# Fitting a helical minibinder to a bacterial nuclease

How does a small protein cover exposed hydrophobic side chains when charged and polar groups lie right beside them? Burying the former is favorable, but the latter need partners to replace the water they lose. That is the problem at this site on a bacterial putative pre-16S rRNA nuclease, where strands, loops and helices meet. Every structure here, and every verdict on whether binding rises, falls or holds, is computed rather than measured.

The target: MKLLGIDYGSKRVGIAFSDENGEFAIPKTVLNFSKNLLKEVIDLAKEKDIKEIVMGESKNYNGEANTILKESLKFKTELEKEGYIVHLEPEFMTSANAERFQGKNDMIDASAAALILQSFLDKRNVKR

The starting binder: MSDEEFARFLAEFFRYAMRVAEEERDDFRENPRLGRGFMKAFLQKLARIIRAELEARRRRARQ

The two are predicted to dock like this:
Amino acid sequence: MKLLGIDYGSKRVGIAFSDENGEFAIPKTVLNFSKNLLKEVIDLAKEKDIKEIVMGESKNYNGEANTILKESLKFKTELEKEGYIVHLEPEFMTSANAERFQGKNDMIDASAAALILQSFLDKRNVKR
Amino acid sequence: MSDEEFARFLAEFFRYAMRVAEEERDDFRENPRLGRGFMKAFLQKLARIIRAELEARRRRARQ
Repeated sequence: MKLLGIDYGSKRVGIAFSDENGEFAIPKTVLNFSKNLLKEVIDLAKEKDIKEIVMGESKNYNGEANTILKESLKFKTELEKEGYIVHLEPEFMTSANAERFQGKNDMIDASAAALILQSFLDKRNVKR
Repeated sequence: MSDEEFARFLAEFFRYAMRVAEEERDDFRENPRLGRGFMKAFLQKLARIIRAELEARRRRARQ
């Protein structure tokens, strides 16, 4: 079963998919924040017949994390209202991971989404 | 695992990963950063596999 991974970042939203067997995370694209964001994510999920979504649980060192976290939790609730199972994946490798994968270009958040999704898949697959 | 069992597991692991990457070949050619991102996620998974096997061997050695 394919899964969708989301990196709900401060500037952009990174998107990744899994392979058909849920073994590998594949970075796909980056979306802009807009009033159409929810629809864009749902359209991507429908296109690939995805029912499970993995979102990063973003934690910053500063108070701005409260705003982004609140927005991401509202987004999670909206996806759940549309019938998706949404998992939160903790991001324990914080600034170091962000700096390693941060670049000046648009695909950096897609790589982060793939890493978030891969971490979830690896935990799920070990239990099987 | 025995060394031979682990080598066979890794061979199948790499073979399937190559098949996944092949299915994404056109996208990776069009956007090479997607391919690099896939490689980073793949390496993270591989590192987890190796660490788990090493830890399992260390636990058996302590028993």

The binder has 63 residues. Its helix 1 runs along the target from D19 to K28, while helix 2 shares that stretch and extends to the target's helices. Each mutant is compared with the reference, the best design so far, which at first is the starting binder.

## 1. Y16→L + Q44→F + R48→H

What happens when several polar side chains change together? Binder Y16, on helix 1, hydrogen-bonds to target D19 and N21. On helix 2, Q44 grazes target L115, Q118 and S119, while R48 hydrogen-bonds to S119 and forms a salt bridge with D122.

The mutant underperforms badly in silico and cannot be placed reliably on the target. Lost polar bonds are a plausible cause, but no single swap can be blamed.

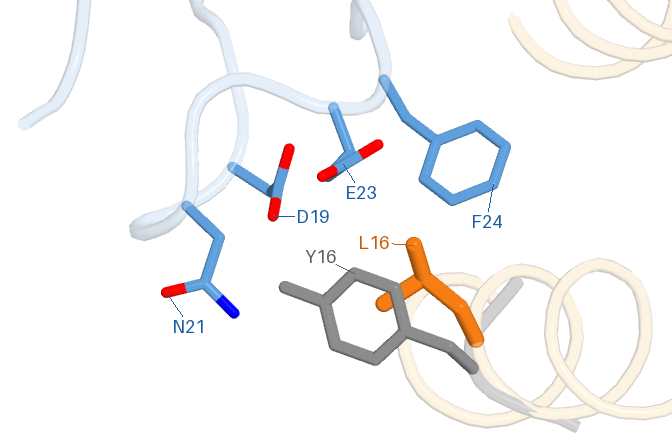
Y16→L overlaid on the reference pose, with the old side chain gray, the new one orange, and target D19, N21, E23 and F24 blue. Each close-up shows one of several predicted models, with close polar atoms joined by dashes; some don't hold up in repeat predictions, and the text doesn't count them.

## 2. F13→I + F28→L + F38→W

Can other hydrophobic shapes stand in for phenylalanine? On binder helix 1, F13 touches target F24 and F28 touches target I26, while F38 on helix 2 meets both.

This is a far poorer predicted binder, with no dependable binding geometry. Two side chains shrink while another grows, which may spoil the fit even though all remain hydrophobic.

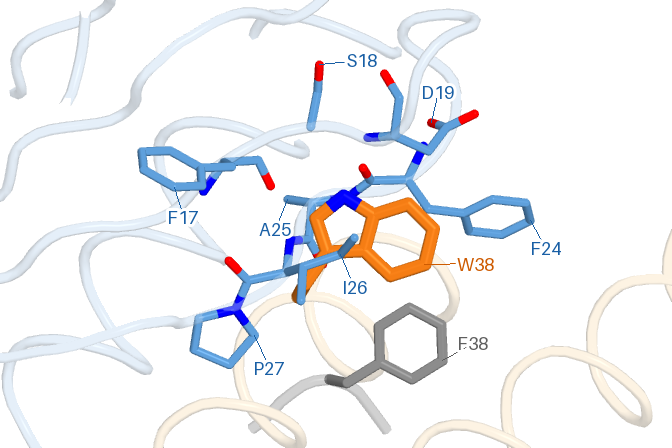
F38→W from the combined mutant, overlaid on the reference pose near target D19, F24, A25, I26 and P27.

## 3. F38→W

What does the tryptophan do alone? It replaces the binder ring that rests against target F24 and I26.

The swap is predicted to be severely damaging, and the binder's placement is again uncertain. The larger indole probably lacks room against the target's strand. This could account for the previous result, though it does not clear the other two swaps.

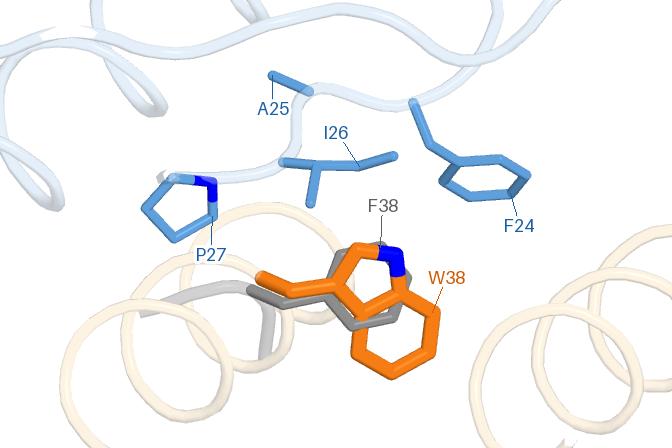
F38→W overlaid on the reference pose beside target F24, A25, I26 and P27.

## 4. Y16→F

How much does a hydroxyl matter? Binder Y16 lies against target E23 and F24 and hydrogen-bonds to D19 and N21. Phenylalanine keeps its ring without the hydroxyl.

The predicted effect is strongly negative, and no convincing complex emerges. This acidic target loop seems to need a polar partner, which a bare ring cannot supply.

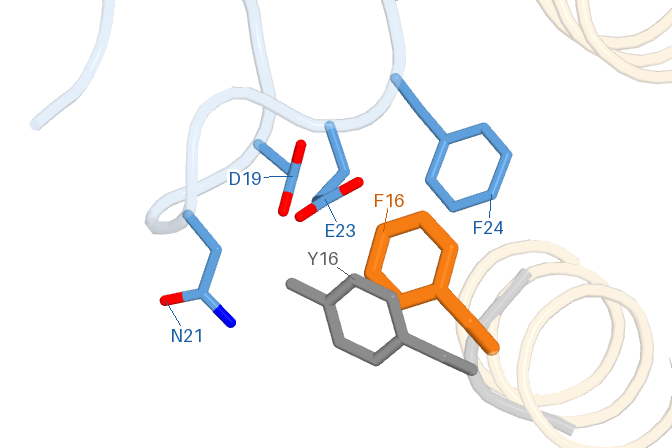
Y16→F overlaid on the reference pose beside target D19, N21, E23 and F24.

## 5. F13→W

What would a broader ring do at binder position 13, where phenylalanine leans on target F24?

The mutant is inferior by the score, though less drastically than the earlier ones. W13 still touches target F24 and finds no new partner. The contacts do not explain the drop, although the added bulk may sit awkwardly.

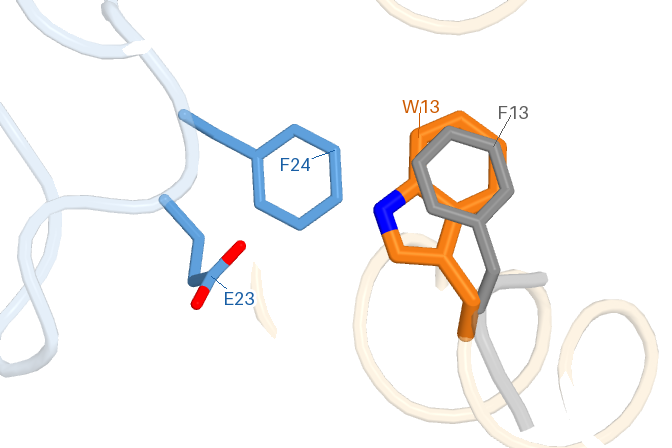
F13→W beside target E23 and F24.

## 6. L34→Q

Can an amide take the place of a similarly sized hydrocarbon? Binder L34, early in helix 2, covers P27 and K28 on the target's strand.

Glutamine makes a much poorer predicted binder, with no settled pose. Proline's ring and lysine's stem offer a nonpolar surface, where an amide would probably shed water without gaining hydrogen bonds.

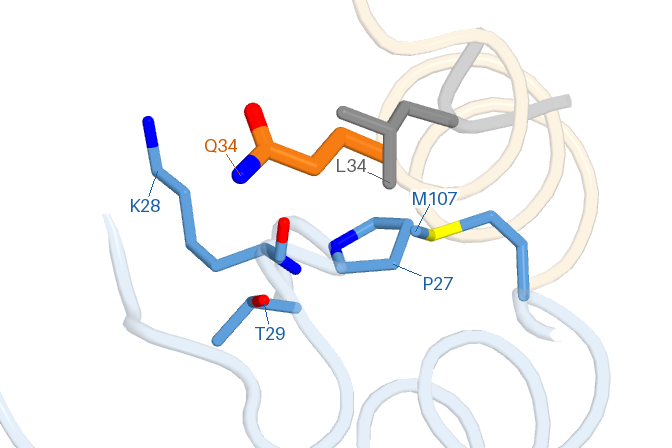
L34→Q overlaid on the reference pose near target P27, K28, T29 and M107.

## 7. V20→S

Binder V20, on helix 1, sits among target D19, F24 and I26. How does a small polar residue fare in this mixed company?

Serine underperforms by a wide margin in silico, leaving the docking uncertain. Valine's branched hydrocarbon likely fills space against target F24 and I26 that serine leaves open.

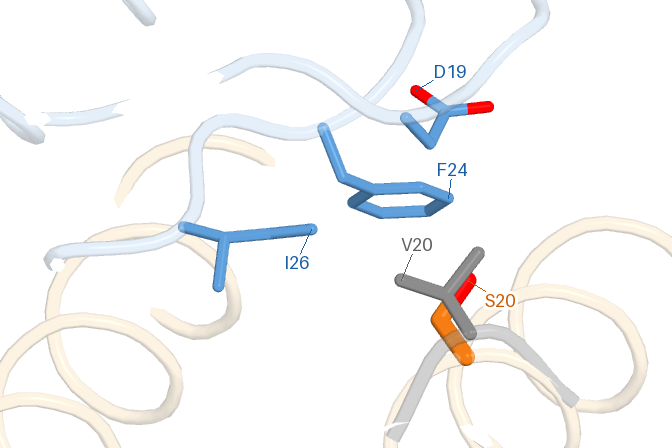
V20→S overlaid on the reference pose among target D19, F24 and I26.

## 8. V20→E

And what if a longer, charged side chain takes valine's place against target D19, F24 and I26?

The predicted effect is again sharply negative, with no trustworthy pose. Glutamate would bring a carboxylate onto hydrophobic side chains and close to the target's acidic D19. Both swaps suggest that this position needs nonpolar packing.

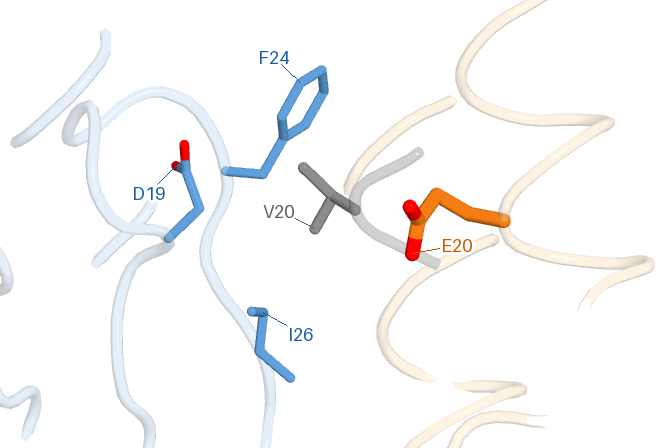
V20→E overlaid on the reference pose among target D19, F24 and I26.

## 9. A17→R + L34→F + A41→L

How does the interface respond to larger residues on both helices? Binder A17 touches target F24, L34 covers target P27 and K28, and A41 meets target Q118.

The combination is far inferior by the score and yields no reliable arrangement. Alanines often mark where two proteins approach closely, so crowding is a reasonable guess, but the swaps are not tested separately.

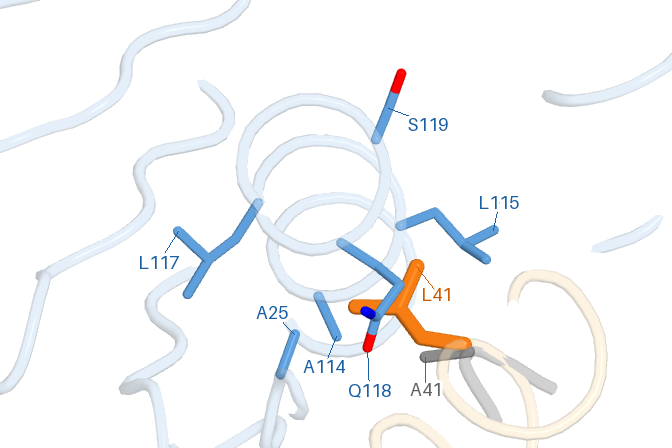
A41→L overlaid on the reference pose near target A25, A114, L115 and Q118.

## 10. K40→E

What follows from reversing a charge on helix 2? Binder K40 only brushes target L115.

The mutant greatly outperforms the starting binder in silico and becomes the reference. E40 lies against target A98, F101 and L115 and hydrogen-bonds to Q102. Nearby, binder R33 gains a salt bridge to target D106, R36 reaches target Q102, and L43 meets target F101, although binder F38 loses touch with target F24.

Helix 2 appears to engage the target's helical side more fully. Either glutamate's arrival or lysine's departure could be responsible.

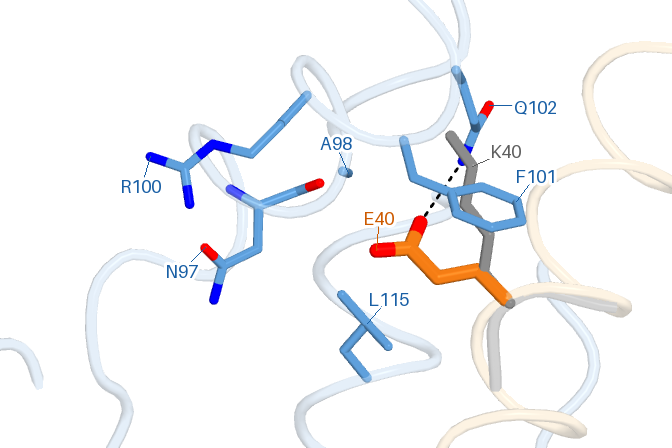
K40→E among target N97, A98, R100, F101, Q102 and L115.

## 11. Y16→R

With E40 in place, what does a positive charge do at binder position 16? Tyrosine there hydrogen-bonds to target D19 and N21 and rests on E23 and F24.

Arginine is predicted to be advantageous and joins the reference. It gives up target D19 and N21, stays against E23 and F24, and adds a salt bridge to E23. Unlike phenylalanine or leucine, it replaces one polar interaction with another, which probably suits this acidic loop.

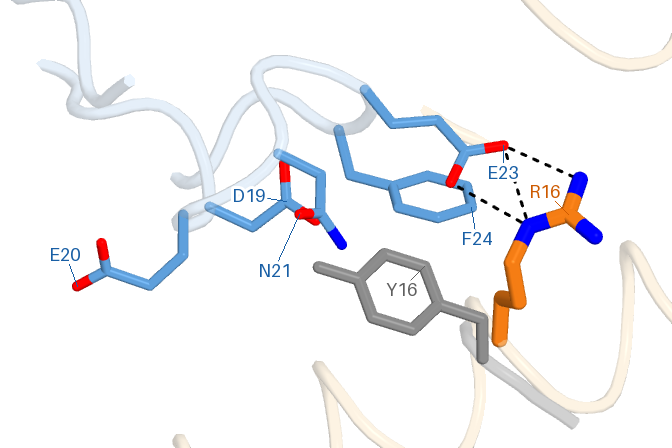
Y16→R beside target D19, E20, N21, E23 and F24.

## 12. E40→Y

Does binder position 40 need an acid? Glutamate there touches target A98, F101 and L115 and hydrogen-bonds to Q102.

Tyrosine is predicted to be tolerated, with no clear gain, so E40 stays. Y40 keeps the packing and adds target N97, but lacks the bond to Q102. Binder F38 picks up target P27, while R48 loses its hydrogen bond to target S119. The negative charge appears dispensable.

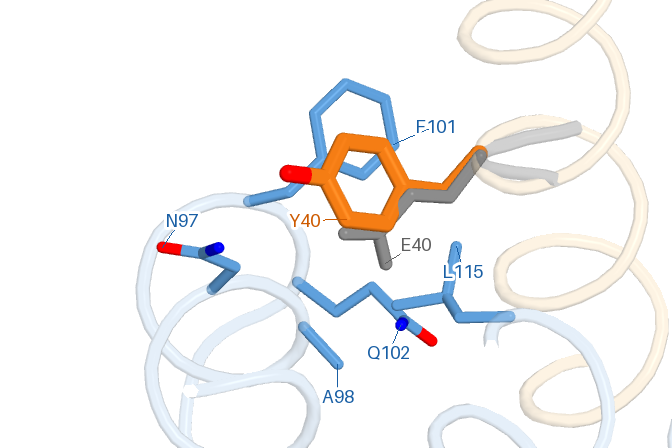
E40→Y among target N97, A98, F101, Q102 and L115.

## 13. E40→V

How does a short hydrocarbon compare with the glutamate that spans target A98, F101, Q102 and L115?

The two are about level by the score, and the reference stands. V40 touches target F101 and Q102, the backbone of binder G37 hydrogen-bonds to Q102, and binder Q44 meets target L115. Binder L43 leaves target F101, and R48 loses its bond to target S119.

Since such different residues serve equally, the earlier gain probably owes much to removing lysine.

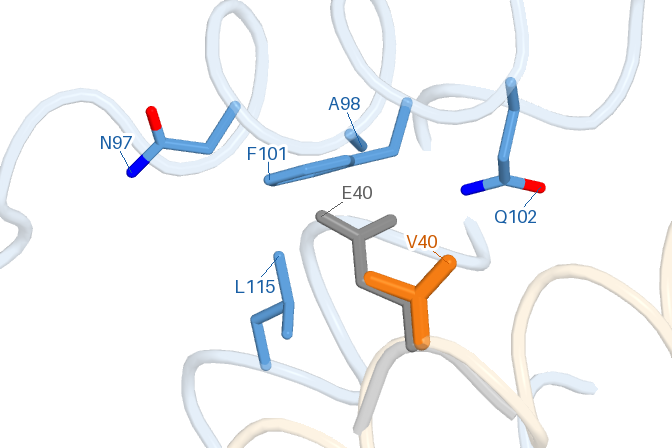
E40→V among target N97, A98, F101, Q102 and L115.

## 14. F28→V + E40→R + Q44→K

What comes of trimming a ring and making helix 2 more positive? Binder F28 touches target I26, E40 engages the patch around target F101 and Q102, and Q44 skims target L115, Q118 and S119.

The result is a far poorer predicted binder whose position is unresolved. A positive residue at 40 may be unwelcome, as lysine seems to be, but lost packing at 28 or the new charge at 44 could also be responsible.

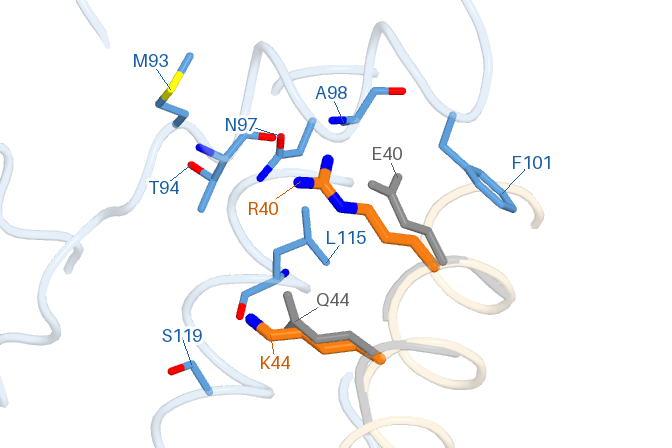
E40→R + Q44→K overlaid on the reference pose near target N97, A98, F101, L115 and S119.

## 15. A52→E

Binder A52, farther along helix 2, has no lasting contact with the target. What does a longer, acidic residue do there?

The predicted effect is neutral, so alanine stays. E52 just grazes target V126, binder Q44 meets target L115, and R48 loses its hydrogen bond to target S119. Position 52 is probably too peripheral to matter much.

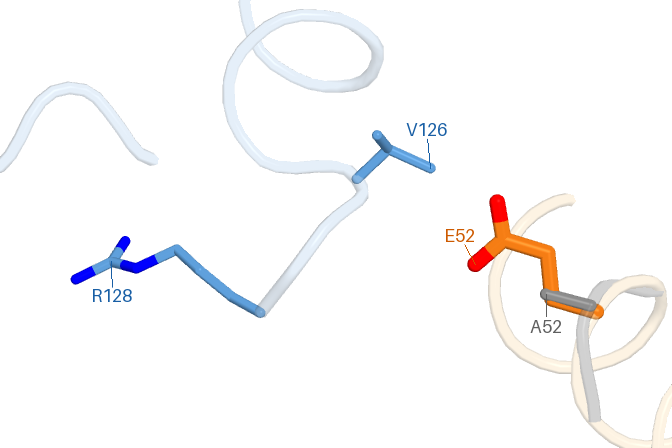
A52→E near target V126 and R128.

## 16. F9→K + F13→L + R33→Q

What if two rings and an arginine are exchanged at once? On binder helix 1, F9 has no consistent target partner and F13 rests on target F24. On helix 2, R33 touches target N105 and M107 and forms a salt bridge with D106.

This mutant is superior by the score, and all three swaps enter the reference. K9 stays clear of the target, and L13 still touches target F24. Q33 keeps arginine's packing but trades the salt bridge for a hydrogen bond to the backbone of target M107. Binder Q44 gains target L115, while R48 loses its bond to target S119.

The backbone bond may help, as may a smaller residue at 13, but the credit cannot be divided.

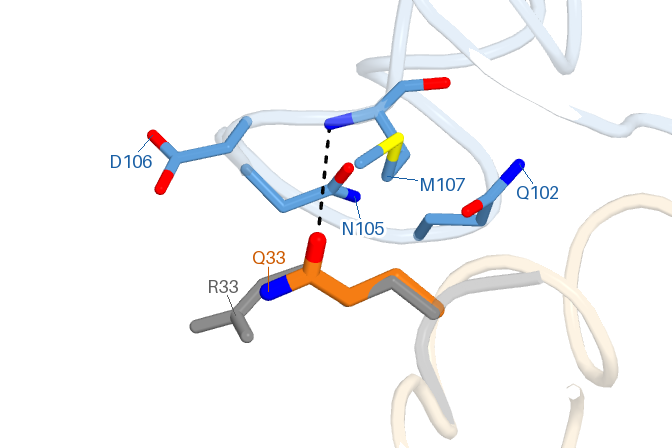
R33→Q beside target Q102, N105, D106 and M107.

## 17. A52→R

Does a long, positive side chain change anything where binder A52 falls short of the target?

The mutant performs about like the reference in silico and is not kept. R52 does reach target V126, but a flexible contact at the rim may gain little more than it costs in freedom of movement.

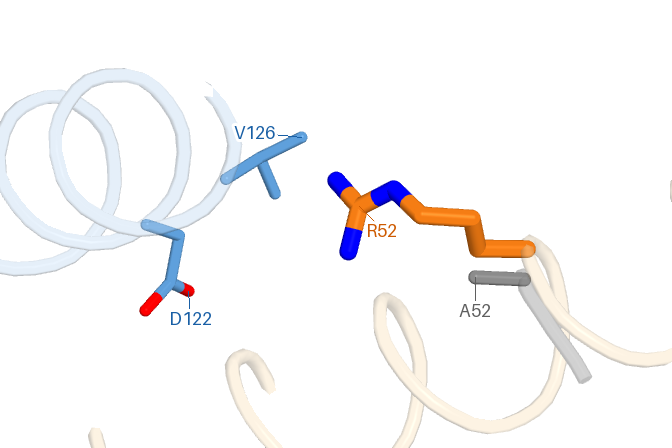
A52→R near target D122 and V126.

## 18. E30→R + G35→A + A52→R

What happens when that arginine comes with a charge reversal on helix 1 and a helix-favoring alanine on helix 2? None of binder E30, G35 and A52 makes sustained contact with the target.

The set is predicted to be tolerated without benefit, so the reference is unchanged. R52 again touches target V126, while R30 and A35 find no regular partner. These positions apparently have little influence on the interface.

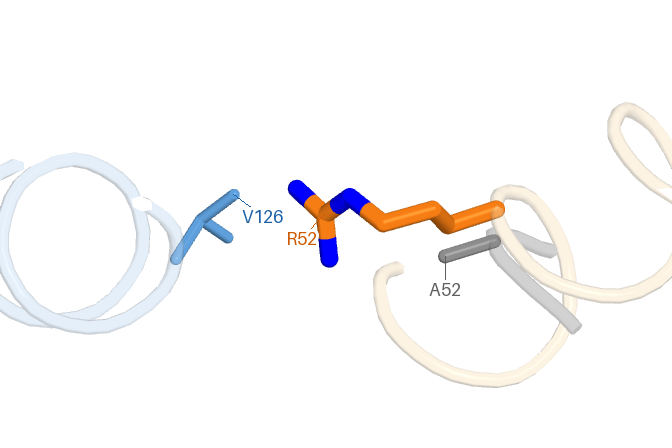
A52→R from the combined mutant, beside target V126.

## What the predictions favor

The best design of the series is mutant 16, a far better predicted binder than the start, with a confidently modelled interface. It carries F9→K + F13→L + Y16→R + R33→Q + K40→E.

Its sequence: MSDEEFARKLAELFRRAMRVAEEERDDFRENPQLGRGFMEAFLQKLARIIRAELEARRRRARQ

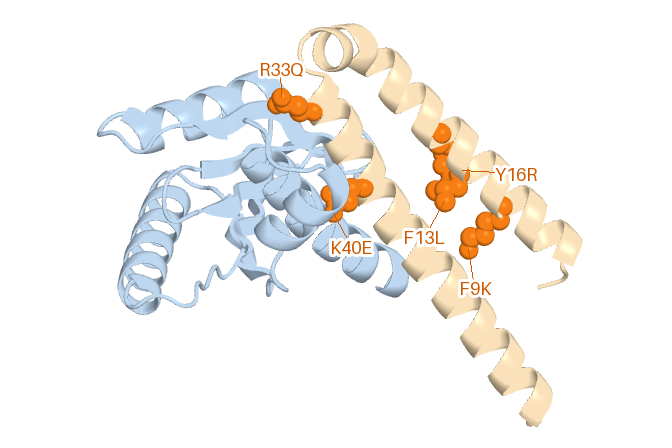
The whole final complex, with the target pale blue, the binder pale orange, and side chains that differ from the start as orange spheres.

The predictions favor a closely fitted hydrophobic face over target F24, I26 and P27, supplied by binder L13, A17, V20, F28, L34, F38 and F42. Around it, they favor polar partners for the target's charges. Binder R16 pairs with target E23, binder E24 and D27 with target K28, and binder K45 and R48 with target D122. Binder Q33 offers an amide to the backbone of target M107.

Against the target's helical patch around F101 and L115, binder position 40 does about equally well in the models with glutamate, tyrosine or valine. Lysine is best avoided there, and possibly arginine too.

The predictions also argue against tryptophan at binder positions 13 and 38, polar residues at 20 and 34, and a purely nonpolar side chain at 16. Keeping alanine at 17 and 41 is prudent, though that evidence comes only from a combined mutant. Positions 30, 35 and 52 accept the swaps tried but offer no predicted gain.